# Shaping a nanobody against a phage immunity repressor

Our target is an immunity repressor from an unclassified Caudoviricetes phage, possibly just one domain of it: MRNDLRTRYRAWISDAARALLEKRRADVLAMLTSCGVDPTDVPLWPEIWRDEEGVHIDRFMRTEDGRIRRDDFGFMVEESVIQPTVIPDWIAYG

Our starting binder is a nanobody of 122 residues: QVQLQESGGGLVQAGGSLRLSCAASGNIFRLYAMGWYRQAPGKEREFVAGIGRRGRTNYADSVKGRFTISRDNAKNTVYLQMNSLKPEDTAVYYCAVIFPLGFRDPIFALYWGQGTQVTVSS

Computed backbone of the complex, before any changes:
């Protein structure tokens, strides 16, 4: 369960879709760098959108000792609002 | 693997309403974002509405304010409530499982349903 769906998507999608995903991952990393967010706090495929408050992005929920919280379906995430100075055009307004 | 079955399509007069359902098989439904897309004859499949794992919704500008997407994780089902229907909403509507990054572009859909026809008469 924990690595079969997220990891296997690469085996299921076309080369064009994979290339676009890699570009979008690079765009997200540049965005996170622009506001000092540590990329290791963000899931590989976060839900992202933007509005007047900023960019809303998934970030890992952590325990007091820094471990990522888990439930029966994997790592838990919560919505965070960040203020990047670089925002990719493809991030949808919500 | 996931199988999707759409239902609720049909013929309706302009101004009317329809509610589409998408039942998903598998116990991993809640791990995915889900979306509705539509395809009119001779046109490319286009994004209509998406709903994230935690319930965040997203809409194409052409349907915002008229359509509402929702999900029921206990029933593994996604819904599309379509109000104030217009003839230009006529299309085959498809349910899809998508990865969150790039919600809207159909290239990110992992699984598609077979589609349900919606026809809006003037």
């Amino acid at each position: 369960m924990r690595n079969d769906l997220r990891t296997r998507y690469r085996a299921w999608i076309s080369d064009a879709a994979r290339a676009l995903l890699e570009k979008r991952r690079a765009d997200v990393l540049a965005m996170l760098t622009s506001c000092g967010v540590d990329p290791t706090d963000v899931p590989l495929w976060p839900e992202i959108w933007r509005d007047e408050e900023g960019v809303h992005i998934d970030r890992f929920m952590r325990t007091e000792d820094g471990r990522i919280r888990r439930d029966d379906f994997g790592f838990m995430v919560e919505e965070s609002v960040i203020q990047p100075t670089v925002i990719p055009d493809w991030i949808a307004y919500g | 693997q996931v199988q999707l079955q759409e239902s609720g399509g049909g013929l309706v007069q302009a101004g009317g309403s329809l509610r589409l359902s998408c039942a998903a098989s598998g116990n991993i439904f809640r791990l995915y974002a889900m979306g509705w897309y539509r395809q009119a004859p001779g046109k490319e499949r286009e994004f209509v509405a998406g709903i994230g794992r935690r319930g965040r919704t997203n809409y194409a500008d052409s349907v915002k304010g008229r359509f509402t997407i929702s999900r029921d994780n206990a029933k593994n089902t996604v819904y599309l409530q379509m109000n104030s229907l217009k003839p230009e909403d006529t299309a085959v509507y498809y349910c899809a499982v998508i990865f969150p990054l790039g919600f809207r572009d159909p290239i990110f859909a992992l699984y598609w349903g077979q589609g349900t026809q919606v026809t809006v008469s003037s």

The site on the target includes a helical stretch from Leu5 to Val28, loops carrying Trp45, Phe73 and Trp90, and strands carrying Trp49, Asp58 and Glu79. Both chains are numbered sequentially, with no antibody numbering scheme. Every structure and binding effect here is a model's prediction, and none is an experimental finding.

We compare each mutant with the parent, meaning the best design so far. The first parent is the starting nanobody, which the model cannot place on the target with confidence.

## Y32L and L110A

Once Y32L and L110A are made, the binder is predicted to grip the target more tightly than the parent does. A definite pose appears, with Leu32 in CDR1 and Ala110 in CDR3 both resting against the target's Trp12. Smaller side chains may make room for that broad indole ring, though we cannot divide the credit between them. This mutant becomes the parent.

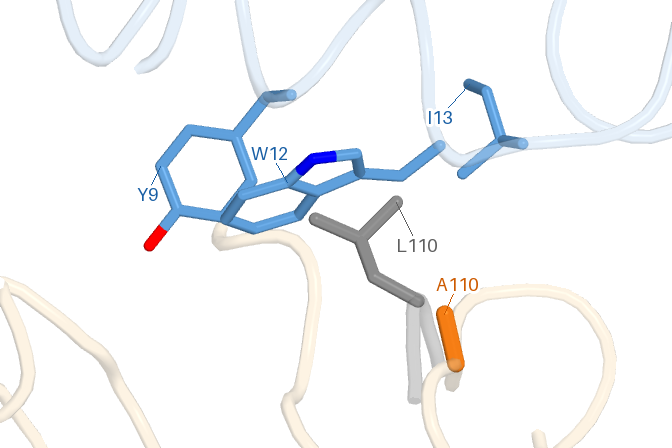
L110A beside the target's Tyr9, Trp12 and Ile13, with the old side chain gray, the new one orange and target residues blue. Each close-up shows one of several predicted models, with close polar atoms joined by dashes; a bond that most other predictions lack is treated as absent in the text.

## I28F

With I28F, predicted affinity holds roughly steady. In CDR1, Ile28 lies against the target's Arg8 and Trp12, while phenylalanine leaves both and only grazes the target's Phe73. The isoleucine's contacts seem to matter little, and the parent stays.

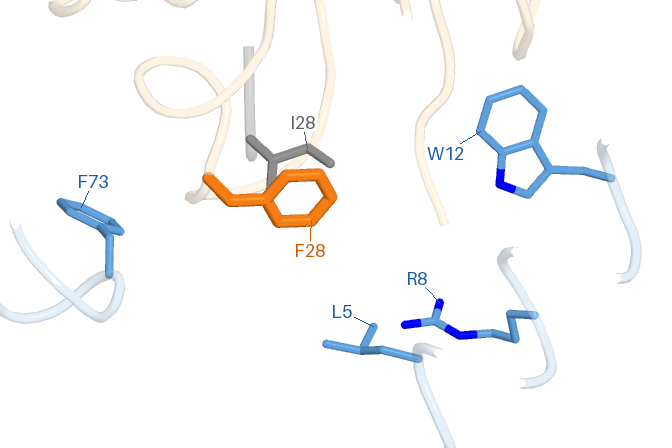
I28F with the target's Leu5, Arg8, Trp12 and Phe73.

## L101D

L101D likely makes the binder looser than the parent. Leu101 in CDR3 nestles among the target's Arg24, Arg25, Trp45, Pro46, Ile48 and Trp90, and its backbone hydrogen-bonds to Arg24. With aspartate, no reliable pose remains. The arginines might seem to invite an acid, but this pocket is largely nonpolar, and burying a carboxylate there is probably costly. We keep leucine.

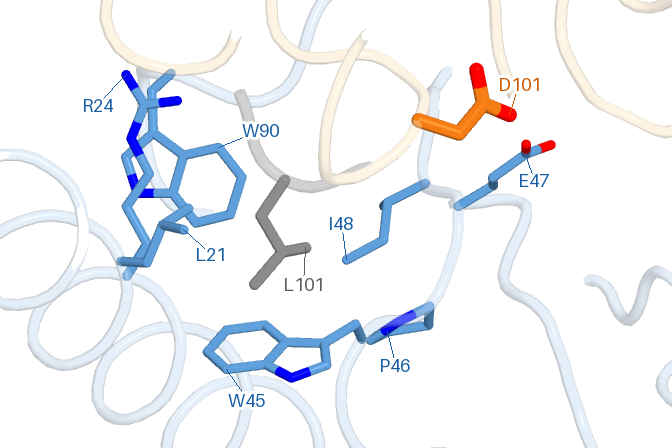
L101D laid onto the parent's pose, with target residues including Arg24, Trp45, Pro46 and Trp90.

## L31Y

In our computational screen, L31Y leaves binding about unchanged. Leu31 in CDR1 touches the target's Leu5 and Phe73. Tyrosine keeps both and adds a hydrogen bond to the target's Asp71. That bond may merely replace one made with water, and the parent stays.

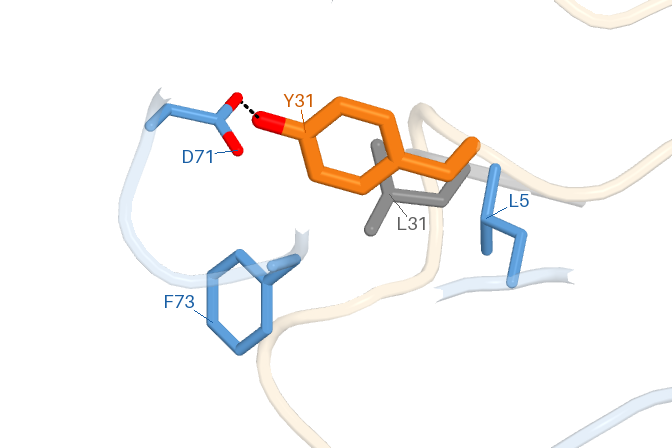
L31Y with the target's Leu5, Asp71 and Phe73.

## T57D

Once T57D is made, we expect about the same grip as the parent's. Neither threonine nor aspartate at this CDR2 position makes lasting contact with the target, which probably explains why the charge is tolerated. Elsewhere the binder's Leu32 picks up the target's Leu5, but the parent stands.

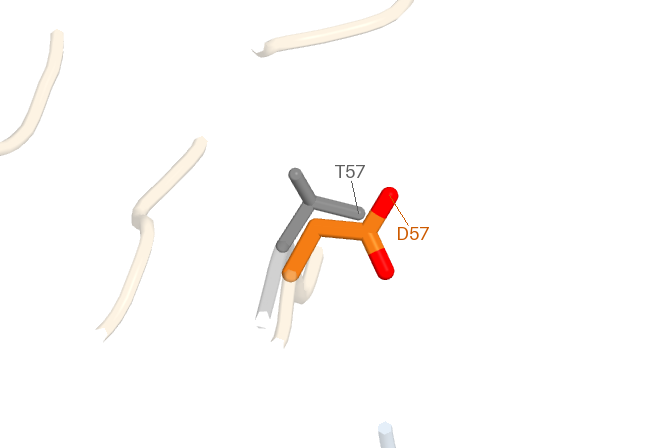
T57D, with no target residue close enough to draw.

## F99Y and L101Y

Through F99Y and L101Y, both in CDR3, modelled affinity falls. In the parent, Phe99 sits among the target's Tyr9, Ile13, Leu21 and Trp45, and Leu101 fills its pocket by the target's Trp45 and Trp90. The mutant has no dependable pose. Each tyrosine brings bulk and a hydroxyl into greasy surroundings, so either could be responsible, and we keep neither.

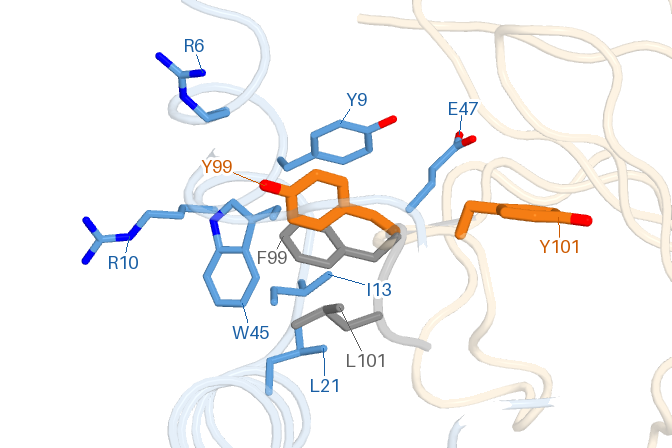
F99Y and L101Y laid onto the parent's pose, with target residues including Tyr9, Ile13, Leu21 and Trp45.

## F99Y and F108Y

F99Y with F108Y likely makes a far looser binder. Phe99 has the nonpolar neighbors we just met, and Phe108, also in CDR3, lies along the target's helix at Ala17, Leu20, Leu21 and Arg24. Adding just a hydroxyl to each ring leaves the model unable to place the binder. Perhaps those hydroxyls lack room or partners, though neither is tested alone. The parent stays.

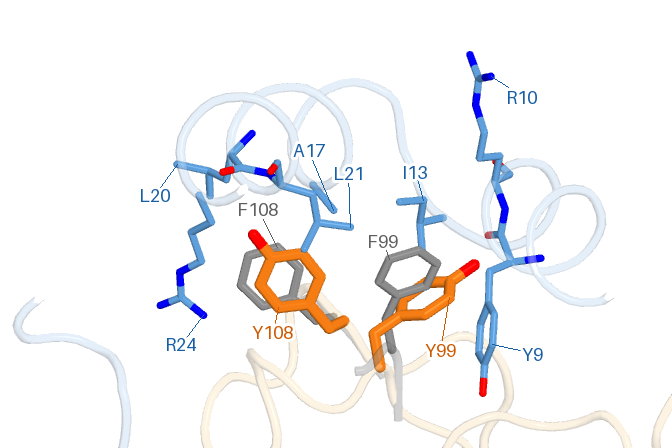
F99Y and F108Y laid onto the parent's pose, with target residues including Tyr9, Ala17, Leu20 and Leu21.

## I28D, P100I, G102R and I107S

Together, I28D, P100I, G102R and I107S are predicted to weaken binding greatly. The parent's Ile28 meets the target's Arg8 and Trp12, and Pro100 meets the target's Tyr9, Trp45 and Glu47. Gly102 and Ile107 only brush the target's helix, at Leu21 and Arg24 and at Ala17 and Leu20 respectively. The mutant has no settled pose. Changing both a proline and a glycine may reshape CDR3, but we cannot single out a cause, and all four are dropped.

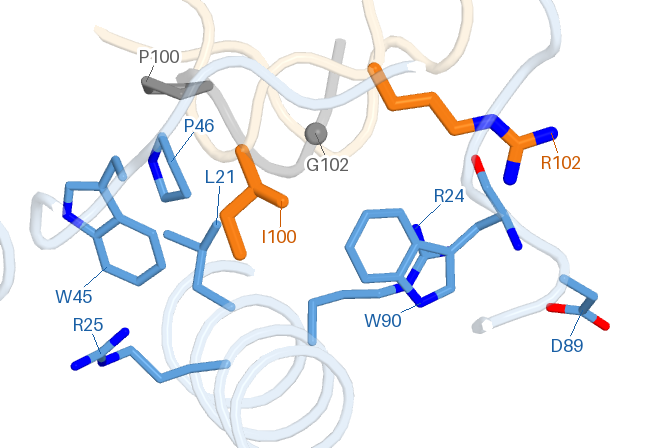
P100I and G102R with target residues including Arg24, Trp45, Pro46 and Trp90.

## Y111N

Once Y111N is made, the computed grip stays about the same. Tyr111 in CDR3 leans on the target's Trp12 and hydrogen-bonds to it, while asparagine keeps the touch without the bond. Neither the tyrosine ring nor that bond appears essential. The parent is unchanged.

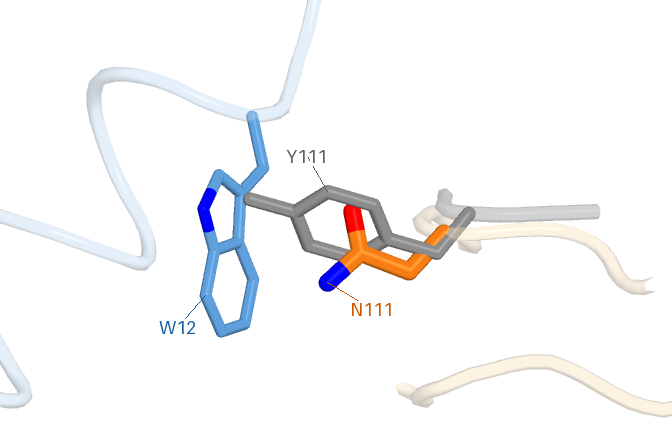
Y111N beside the target's Trp12.

## P100L

Through P100L alone, predicted affinity drops sharply. Pro100 fits against the target's Tyr9, Trp45 and Glu47, and with leucine the pose becomes uncertain. Leucine is nonpolar too, so greasiness seems insufficient. Proline's compact ring and restricted backbone probably give the loop the shape it needs, and we keep it.

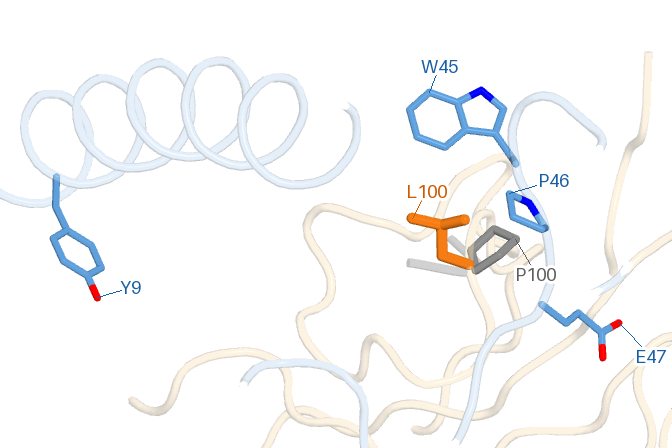
P100L with the target's Tyr9, Trp45, Pro46 and Glu47.

## I98V

I98V likely makes the binder tighter than the parent. Ile98 in CDR3 only skims the target's Tyr9, and valine makes no lasting contact at all. The gains come elsewhere: the binder's Leu32 reaches the target's Trp45, and in CDR2, Arg53 meets the target's Val77 while Arg54 forms a salt bridge with the target's Glu79. Trimming one methyl group may let the loops settle differently. This is our new parent.

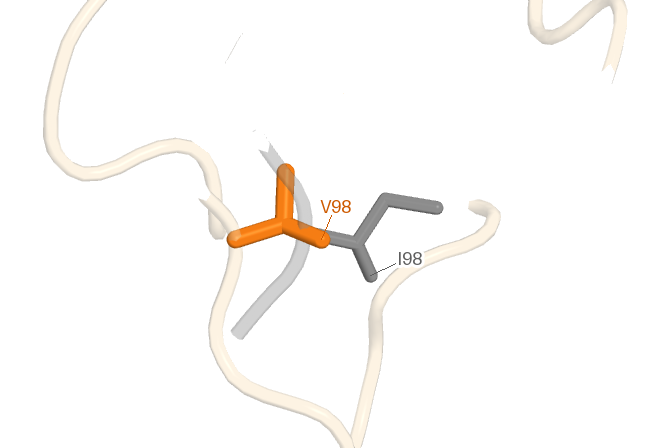
I98V, with no target residue near enough to show.

## Y111R

Our screen predicts little change in binding from Y111R. Arginine gives up tyrosine's hydrogen bond to the target's Trp12 and hardly reaches that residue. The binder's Arg53 gains a hydrogen bond to the backbone of the target's Phe75, but its salt bridge to the target's Asp58 goes, as does the one from binder Arg30 to target Asp71. These shifts may offset one another, and the parent stays.

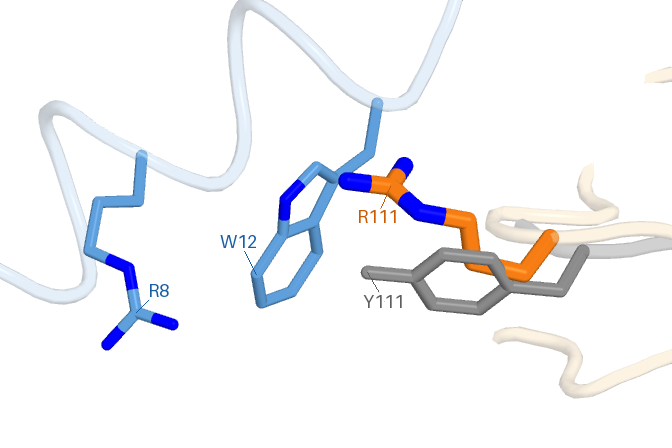
Y111R with the target's Arg8 and Trp12.

## L32Y and P100Q

Once L32Y and P100Q are made, the predicted grip is far looser. In the parent, Leu32 and Pro100 both touch the target's Trp45, with the proline also against the target's Pro46 and Glu47. The mutant cannot be placed reliably. Given P100L, losing proline could be explanation enough, though restoring the original Tyr32 may contribute. Neither is kept.

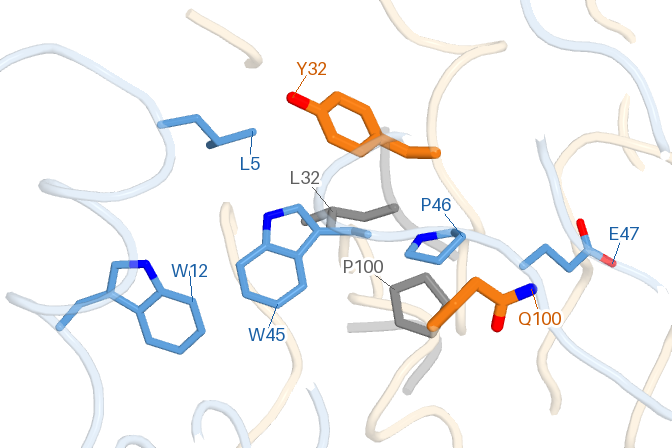
L32Y and P100Q with the target's Leu5, Trp12, Trp45, Pro46 and Glu47.

## R56I, F99L, I107V and F108I

Through R56I, F99L, I107V and F108I, computed affinity falls steeply. Arg56 in CDR2 lies against the target's Trp49 and hydrogen-bonds to the backbone of the target's Gly94, a bond isoleucine's side chain cannot make. In CDR3, Phe99 touches the target's Tyr9, Trp12, Ile13, Leu21 and Trp45, while Ile107 and Phe108 cover the target's Ala17, Leu20 and Leu21. Those positions remain hydrophobic, yet no trustworthy pose survives. The cause is unresolved, and the parent stands.

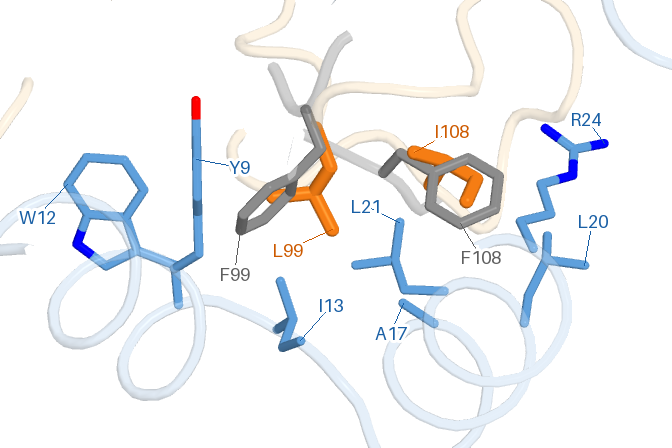
F99L and F108I with target residues including Tyr9, Ile13, Leu20 and Leu21.

## R56F and P100D

R56F with P100D likely makes a much looser binder. Phenylalanine cannot reproduce Arg56's hydrogen bond to the target's Gly94, and aspartate puts negative charge where Pro100 meets the target's Trp45, Pro46 and Glu47. The model finds no convincing pose. Charge repulsion is possible, but uncharged substitutes also fare poorly, which points more toward the missing proline. We keep the parent.

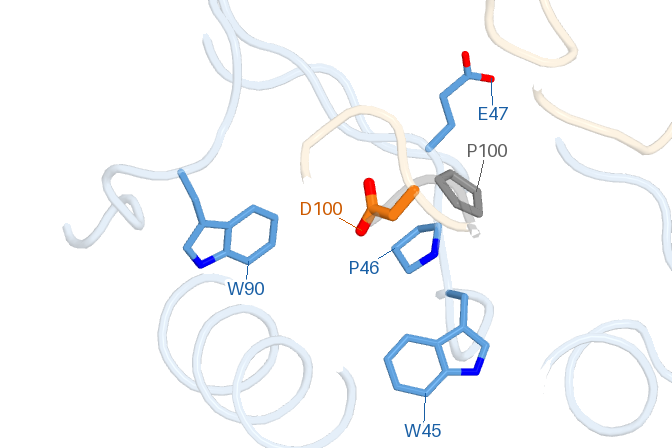
P100D with the target's Trp45, Pro46, Glu47 and Trp90.

## R30T, L31T, F99T and F108L

In our screen, R30T, L31T, F99T and F108L together are predicted to strengthen binding. In CDR1, Thr30 keeps the target's Phe73 but gives up the salt bridge to Asp71, and Thr31 meets the target's Arg6 where leucine met Leu5. In CDR3, Thr99 retains the target's Tyr9, Leu21 and Trp45 while releasing Trp12 and Ile13. Leu108 keeps the target's Leu20, trades Leu21 for Ala17, and makes a backbone hydrogen bond to Tyr9.

Elsewhere, the binder's Leu32 gains the target's Leu5 and Tyr9, and its Asp105 forms a salt bridge with the target's Arg24. The binder's Ile28 leaves the target's Trp12, and its Arg53 leaves the target's Asp58 and Val77. Smaller side chains may let the loops reseat, but size cannot be everything, since the mutant with Leu99 and Ile108 fares poorly. All four replacements go forward as a set in the new parent.

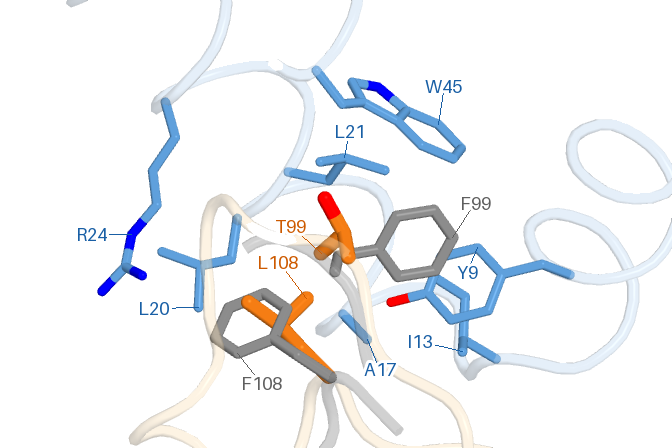
F99T and F108L with target residues including Tyr9, Ala17, Leu20, Leu21 and Trp45.

## G102A

Once G102A is made, we expect a far looser grip. Glycine and alanine both just graze the target's Arg24, so the contacts do not explain it. Glycine allows backbone angles that other residues resist, and this stretch of CDR3 may need them. Gly102 stays.

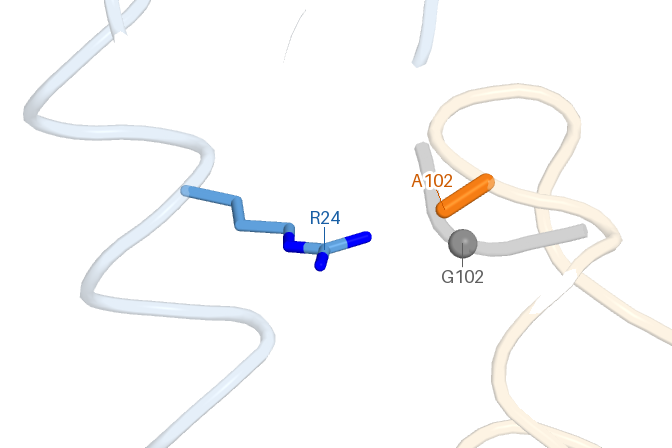
G102A beside the target's Arg24.

## A109I

Through A109I, modelled affinity declines sharply. Ala109 in CDR3 lightly touches the target's Trp12 and Ile13, and isoleucine only brushes Ile13. Nearby, the binder's Tyr111 loses its contact with the target's Tyr9 and its hydrogen bonds to the backbone of Arg8 and Tyr9. The branched side chain may distort the loop while adding no useful packing. We keep alanine.

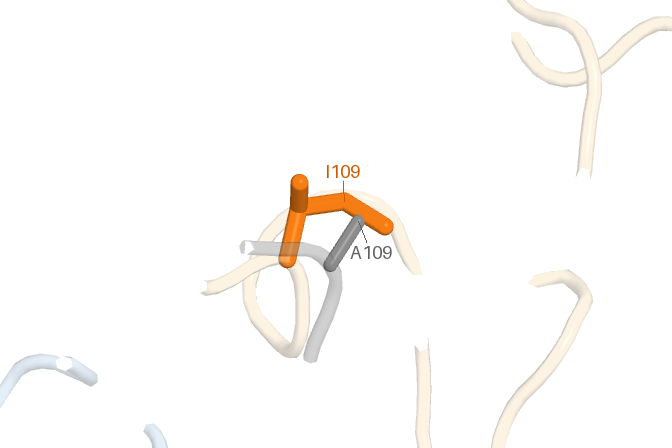
A109I, with no target residue within drawing distance.

## Y111R in the current parent

Y111R now likely makes the binder tighter. Arginine stays against the target's Trp12, giving up tyrosine's contact with Tyr9 and its hydrogen bonds to the target's backbone, so those appear dispensable in themselves. The binder's Val2, in the framework, and Val97 both gain the target's Trp12, and its Thr31 gains the target's Trp45. Meanwhile, the binder's Ala110 leaves the target's Tyr9, and its Trp112 leaves Trp12.

The same replacement is neutral in the earlier parent, so the benefit probably depends on the four replacements adopted since. This mutant becomes the parent.

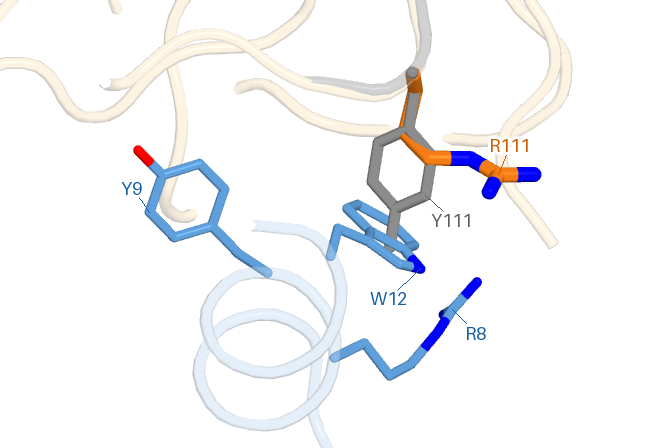
Y111R with the target's Arg8, Tyr9 and Trp12.

## What the target wants from a binder

The best design carries R30T, L31T, Y32L, I98V, F99T, F108L, L110A and Y111R. It has a confidently modelled interface and is predicted to bind far better than the start.

Its sequence is: QVQLQESGGGLVQAGGSLRLSCAASGNIFTTLAMGWYRQAPGKEREFVAGIGRRGRTNYADSVKGRFTISRDNAKNTVYLQMNSLKPEDTAVYYCAVVTPLGFRDPILAARWGQGTQVTVSS

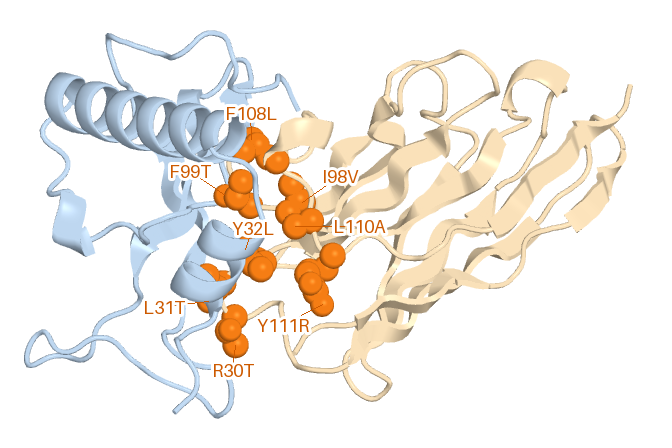
The final complex, with the target pale blue, the binder pale orange and side chains that differ from the start as orange spheres.

The predictions favor an interface led by the binder's CDR3. They favor proline at 100 against the target's Trp45, leucine at 101 in the pocket by the target's Trp90, glycine at 102 and a small alanine at 109. Along the target's helix, the favored combination has compact Thr99 and aliphatic Ile107 and Leu108, with backbone hydrogen bonds to the target's Tyr9 and an acidic Asp105 facing its Arg24.

Around the target's Trp12, they favor the binder's Val2, Val97, Ala110 and, in this setting, Arg111, with valine at nearby position 98. In CDR1, modest side chains, Thr30, Thr31 and Leu32, cover the target's Leu5, Trp45 and Phe73. CDR2 contributes arginines: Arg53 at the target's Glu47 and Phe75, Arg54 at its acidic Asp58 and Glu79, and Arg56 at its Trp49, though none is tested alone.

The predictions disfavor replacing the binder's Pro100 or Gly102, putting an acid at 101 and adding bulk at 109. They also disfavor tyrosine at 99 paired with tyrosine at 101 or 108. Above all, they favor a well-fitting loop shape over larger side chains or an extra hydrogen bond.